The target is a bacterial PIN domain-containing protein. Its binding site is a mostly helical surface that mixes aromatic and aliphatic side chains with several acidic ones, and the binder is a nanobody (VHH).

Target sequence: MIAADTSAWVDYSKGVESSCSKHLEAAIFDGSLTMPAPVLFEILSAPGLTKEAEKSILELPRLEITTGFWDRAGRLRRAILKIGLKARSMDCLIAQNCIDHGIGLIASDRDFRHYLKFGLKIV

Starting nanobody: DVQLVESGGGSVQAGGSLRLSCAASGRTSDIYDMAWFRQAPGKEREFVVAIRISSGSASYADSVKGRFTISVDNAKDTVYLQMNSLKPEDTAVYYCAAADEIPVSRKDLKYWGLGTQVTVSS

Co-folded model of the target and the binder:
Amino acid sequence: MIAADTSAWVDYSKGVESSCSKHLEAAIFDGSLTMPAPVLFEILSAPGLTKEAEKSILELPRLEITTGFWDRAGRLRRAILKIGLKARSMDCLIAQNCIDHGIGLIASDRDFRHYLKFGLKIV
Amino acid sequence: DVQLVESGGGSVQAGGSLRLSCAASGRTSDIYDMAWFRQAPGKEREFVVAIRISSGSASYADSVKGRFTISVDNAKDTVYLQMNSLKPEDTAVYYCAAADEIPVSRKDLKYWGLGTQVTVSS
Repeated sequence: MIAADTSAWVDYSKGVESSCSKHLEAAIFDGSLTMPAPVLFEILSAPGLTKEAEKSILELPRLEITTGFWDRAGRLRRAILKIGLKARSMDCLIAQNCIDHGIGLIASDRDFRHYLKFGLKIV
Repeated sequence: DVQLVESGGGSVQAGGSLRLSCAASGRTSDIYDMAWFRQAPGKEREFVVAIRISSGSASYADSVKGRFTISVDNAKDTVYLQMNSLKPEDTAVYYCAAADEIPVSRKDLKYWGLGTQVTVSS
């Protein structure tokens, strides 16, 4: 099972060729894709989302929020901020959701690389 | 609204090559993505390759990377699958599929061909 960051979904939907959008496409069709809750939130926020796309997205397997998730995510963000690195709240939620399930994340190597030492796997 | 017809299947010895075609007809301007799947006897249908028609961007299953290449001829509404270095494990019925919206799951592949047989003998 593998997850994808919101930017991979955006690139894929626009037909932008990137390593992330290609990985996402393969995961869609080989049935290995799972949806982080914060990524689902961002996708459902898109004004142009069609009813058919929404239905299909809602049927994807999800990374359930587990007991203590919010505490762990908050502490994760604090740990990154304490070492002087940028940590957007949404990125922290996505990273913690994936860490809790041991799921690799399809993402660019920008801000998500800060989370590698805390157990995030970037694919 | 969209009809897909596969061709180019046949028998080949291990190490050989085949080129499959999938010709689309009907409302072909609505097609966003096309894909190849395959099904060996007694197995579930498995993903082989997909391509975004507008960009030509393709993604491959790990089992075929480096051996198979997908391409598109928009003038003929046809996608091709060049299969090189074929192995007995590639023996299957190969199906062409298409989506008329950007797919977010394999259920969004609404149009399917009837398939073409590929047999690779050792």

Residues are numbered sequentially along each chain, not by an antibody scheme. Every structure and outcome here is computed, and none has been confirmed by experiment.

In the starting complex, target Phe29 is surrounded by the binder's framework residues Phe37 and Phe47, Ala50 of CDR2, and Pro103, Arg106 and Leu109 of CDR3. CDR2 also reaches target Glu17, Lys22 and Glu25, while CDR3 extends to Trp9, Tyr12, Glu52 and Ser56. Each design is made from and compared with the working design, the best so far, which is initially the starting nanobody.

I51L/I102T/R106Y is predicted to be very harmful. Binder Ile51 has no steady contact, but Ile102 lies against target Tyr12 and Ser13, and Arg106 against Phe29. The model cannot place the variant reliably, so there are no new contacts to examine. Disturbing CDR3 is a plausible cause, although no single replacement can be blamed.

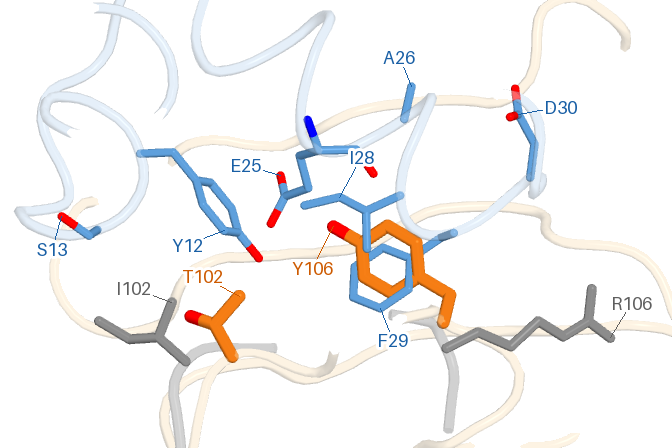
I102T and R106Y are laid onto the earlier pose near target Tyr12, Ser13 and Phe29, with old side chains gray, new ones orange and target residues blue. Dashes in these pictures mark polar contacts in a single prediction; the discussion ignores those that don't recur across predictions.

D33H, in CDR1, makes little predicted difference. Binder Asp33 sits near target Glu25, bringing like charges together, whereas histidine hydrogen-bonds to Glu25 and touches Phe29. Meanwhile, binder Ala50 loses contact with Glu25, and Ser57 with Glu17. The gains and losses may cancel, and the working design keeps aspartate.

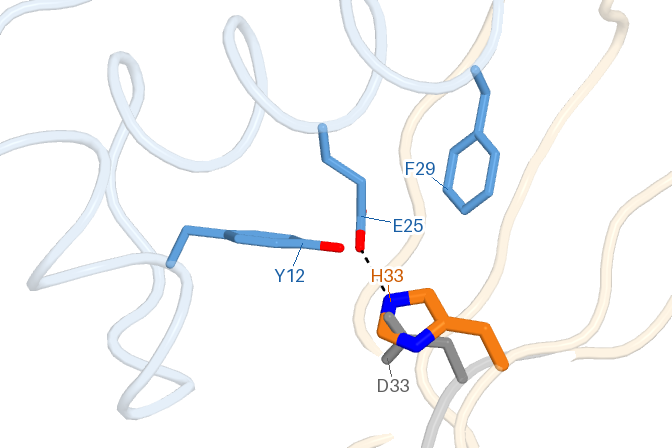
D33H is shown with target Tyr12, Glu25 and Phe29.

S105T is predicted to be harmless, but brings no advantage and is not kept. In CDR3, Ser105 only grazes target Ile28, Phe29, Ser56 and Leu60. Threonine, with its extra methyl group, rests against Ser56 and Leu60, but this added packing seems to matter little.

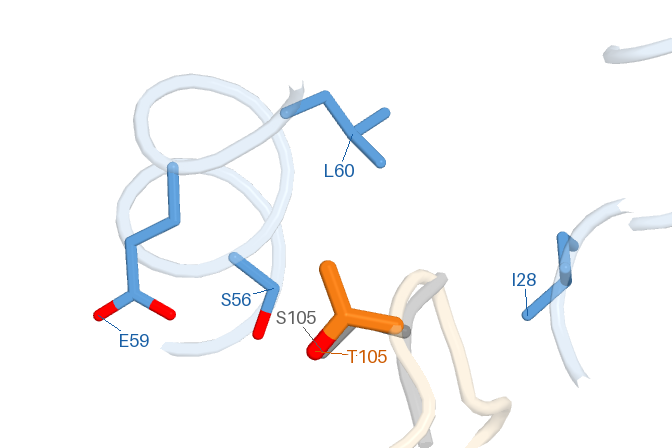
S105T is shown among target Ile28, Ser56, Glu59 and Leu60.

With S57I/P103L/R106I, the nanobody is far less likely to bind, by the model. In the working design, Ser57 touches target Glu17, Pro103 and Arg106 lie against Phe29, and the Pro103 backbone hydrogen-bonds to Tyr12. The variant has no dependable placement. Proline restricts backbone motion, so losing it could loosen CDR3, though the other replacements may also contribute.

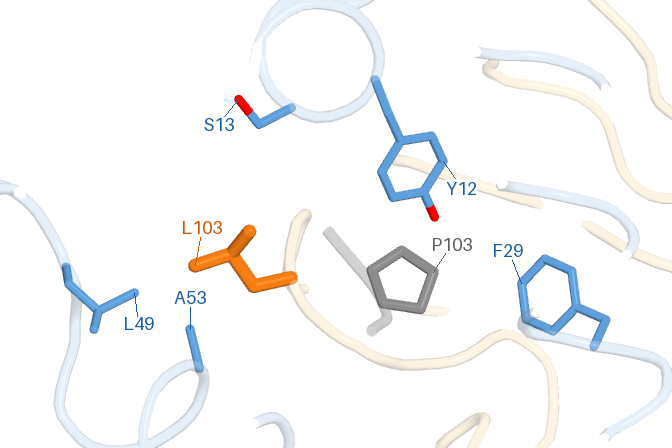
P103L is laid onto the earlier pose beside target Tyr12, Ser13 and Phe29.

S59R, in CDR2, is predicted to be harmful. Serine fits against target Lys22 and Glu25 and hydrogen-bonds to the latter, while arginine retains only the Lys22 contact. Its binder neighbours adjust: Arg52 forms a salt bridge with Glu25, Ser55 and Ser57 hydrogen-bond to Glu17 and Lys22 respectively, and Ala50 leaves Glu25. These new bonds apparently do not compensate, suggesting that a small polar residue suits position 59 better than a long, positive one.

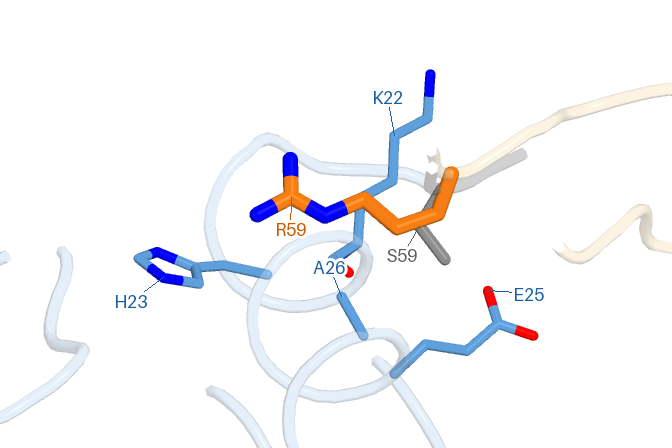
S59R is shown beside target Lys22, Glu25 and Ala26.

E101I is predicted to be helpful and enters the working design. Glu101, in CDR3, presses against target Glu52, placing negative charges side by side. Isoleucine makes no steady target contact in this structure, so the benefit probably comes from relieving repulsion. A replacement can help without creating an interaction of its own.

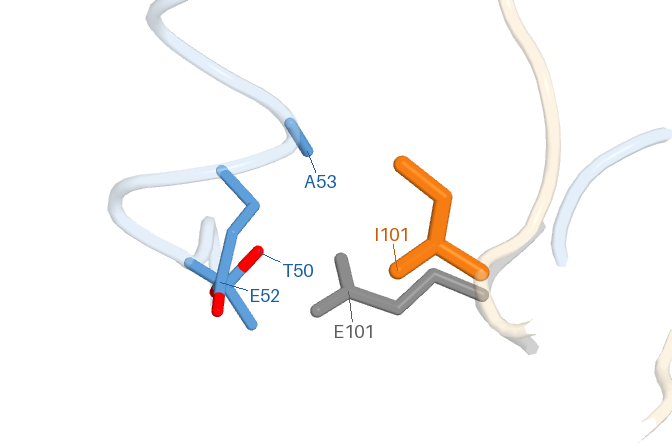
E101I is shown near target Thr50, Glu52 and Ala53.

K107R leaves predicted binding about the same. Lys107 in CDR3 has no steady partner, while arginine forms a salt bridge with target Glu59. Such pairs often gain little because water already solvates both charges well, which may be the case here. Lysine stays.

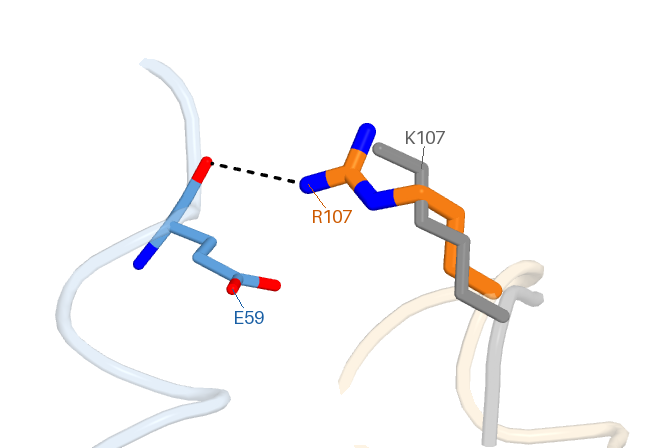
K107R is shown with target Glu59.

The model finds I51T harmless but no improvement, and it is set aside. Neither isoleucine nor threonine at this CDR2 position makes steady contact with the target, which is consistent with the lack of effect.

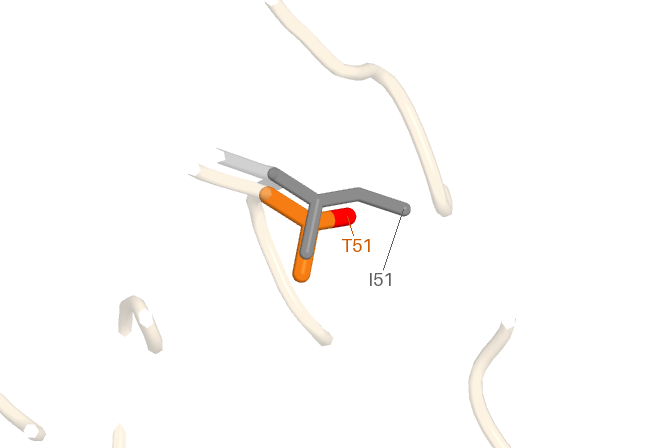
I51T is shown with no target residue close enough to draw.

I102V is about as likely to bind as the working design, by the model. Shortening this CDR3 side chain by one carbon preserves its contact with target Tyr12 and gives up Ser13. The Ser13 contact therefore looks dispensable, though the working design retains isoleucine.

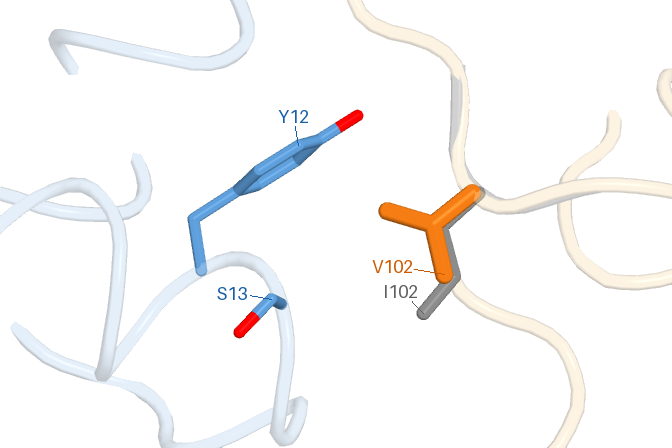
I102V is shown beside target Tyr12 and Ser13.

Y32H/D33H/A99T is predicted to be helpful, and all three replacements join E101I in the working design. His33 again trades a like-charge encounter for a hydrogen bond to target Glu25 and contact with Phe29. Binder positions 32 and 99 have no steady target contact before or after. Elsewhere, hydrogen bonds appear from the binder's Ala58 backbone to target Lys22, from Ser59 to the Lys22 backbone, and between the backbones of binder Arg106 and target Ile28. Binder Ala50, Ser57 and Ser59 lose their packing against Glu25, Glu17 and Lys22 respectively.

D33H alone is neutral in the starting nanobody, so it cannot simply take the credit. The other two replacements may adjust how the loops sit, or histidine may behave differently once Glu101 is gone. This design does not separate those possibilities.

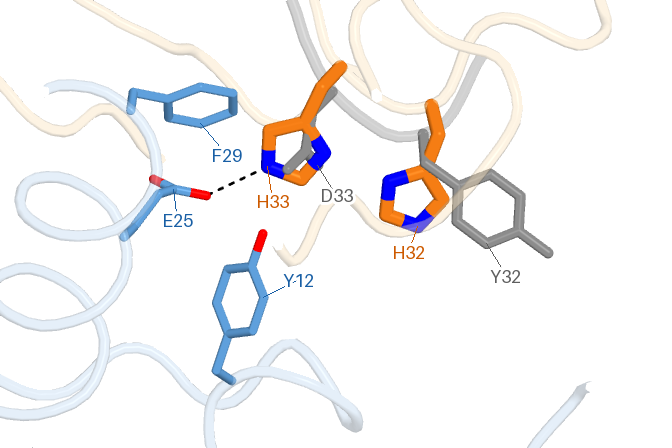
D33H and Y32H are shown with target Tyr12, Glu25 and Phe29.

I101F is predicted to be neutral and is not carried forward. In the current working design, Ile101 touches target Glu52. Phenylalanine does too, although the salt bridge from binder Lys110 to Glu52 disappears. That such different shapes fare alike supports the idea that position 101 mainly needs to avoid negative charge.

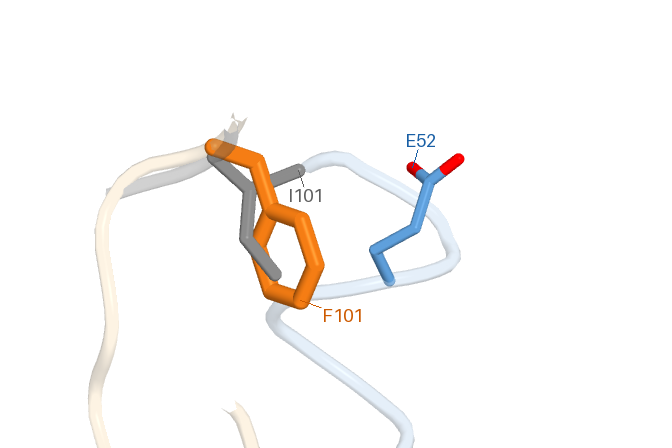
I101F is shown beside target Glu52.

S59H/P103T/L109R makes binding far less likely, by the model. It alters binder Ser59, which hydrogen-bonds to target Glu25 and the Lys22 backbone, along with Pro103 and Leu109, which flank Phe29. No reliable complex emerges. Crowding at position 59, a looser CDR3 and a charge beside the aromatic ring are all possible causes.

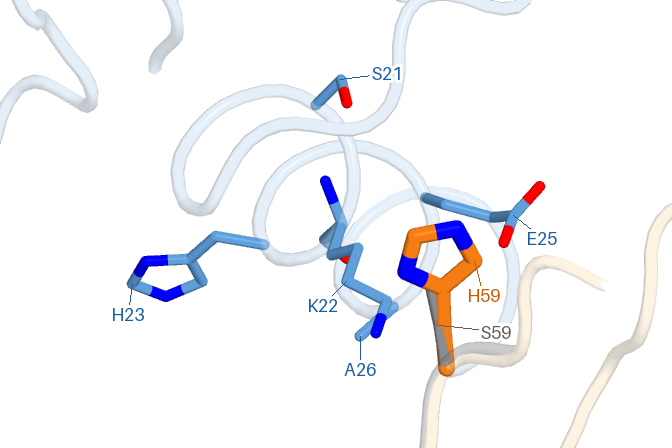
S59H is laid onto the earlier pose near target Lys22, Glu25 and Ala26.

For S59D/D108S/L109F, the predicted effect is strongly harmful. Binder Asp59 gains a salt bridge with target Lys22, but loses serine's hydrogen bonds and puts a negative charge beside Glu25. Ser108 only brushes target Ser56, to which Asp108 hydrogen-bonds. Phe109 keeps leucine's contact with Phe29, yet binder Phe37 loses that ring, Phe47 leaves target Ala26, and Arg106 loses its backbone bond to Ile28. A new salt bridge from binder Lys107 to Glu59 does not rescue the design. Repulsion and extra bulk may together unseat the central contacts.

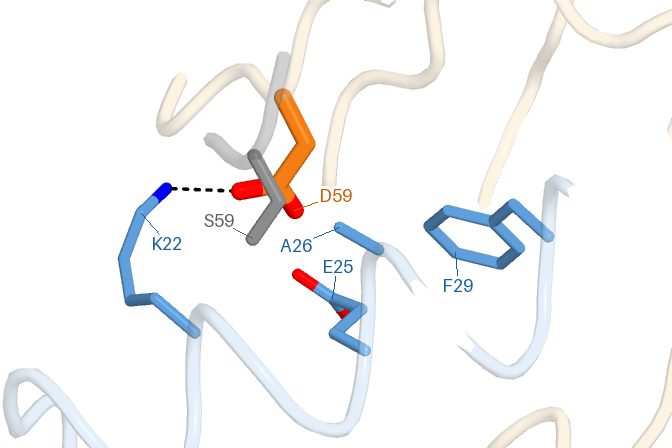
S59D is shown with target Lys22, Glu25, Ala26 and Phe29.

S57N is predicted to be harmless, with no gain. Ser57 in CDR2 skims target Glu17 and Lys22. The longer asparagine settles against Glu17, but the bond from the binder's Ala58 backbone to Lys22 is lost. This looks like an even exchange, and serine remains.

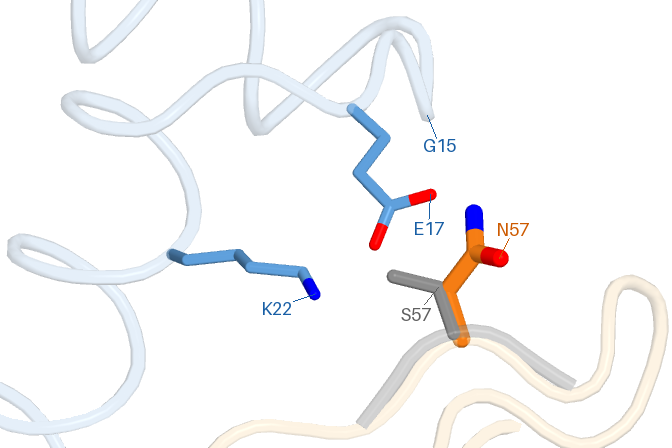
S57N is shown near target Gly15, Glu17 and Lys22.

By the model, A50V/S57G/P103R is much less likely to bind. Val50 keeps alanine's contact with target Phe29 and adds Glu25, while Gly57, like serine, hardly reaches Glu17. Arg103 preserves the backbone hydrogen bond to Tyr12 but loses proline's packing against Phe29. Binder Phe37 also leaves Phe29, Ala58 loses its bond to Lys22, and Ile101 parts from Glu52. Binder Arg52 gains a salt bridge to Glu25 and Ser55 a hydrogen bond to Glu17. Uncovering Phe29 plausibly outweighs those gains, though the replacements cannot be judged separately.

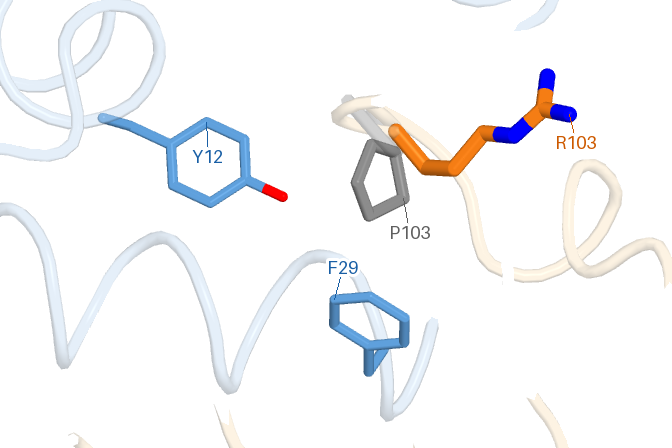
P103R is shown with target Tyr12 and Phe29.

The best design overall carries Y32H/D33H/A99T/E101I. Its interface is confidently modelled, and it is predicted to be far more likely to bind than the starting nanobody.

Final nanobody: DVQLVESGGGSVQAGGSLRLSCAASGRTSDIHHMAWFRQAPGKEREFVVAIRISSGSASYADSVKGRFTISVDNAKDTVYLQMNSLKPEDTAVYYCAATDIIPVSRKDLKYWGLGTQVTVSS

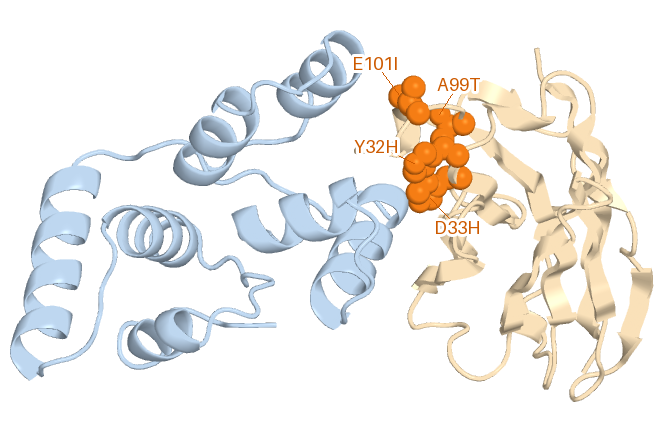
The final complex is shown with the target pale blue, the binder pale orange and side chains that differ from the start as orange spheres.

The predictions favor a binder that encloses target Phe29 with close-fitting, largely nonpolar surfaces, supplied here by His33, Phe37, Phe47, Ala50, Pro103, Arg106 and Leu109. CDR3 extends this patch with aliphatic residues, Ile102 against target Tyr12 and Val104 against Trp9 and Ile57, while Asp108 hydrogen-bonds to Ser56. Near target Glu25 they favor hydrogen-bonding partners without negative charge: a small serine at binder position 59, and histidine at 33 in the company of His32 and Thr99. Opposite target Glu52 they favor an uncharged residue at 101, either isoleucine or phenylalanine.

The predictions argue against acidic side chains facing Glu52, and probably Glu25, and against bulk at position 59. They also suggest preserving Pro103, Arg106 and Leu109, since every design that changes them fares far worse, although none is replaced alone. Added contacts at the edge, from positions 57, 105 or 107, bring no predicted gain.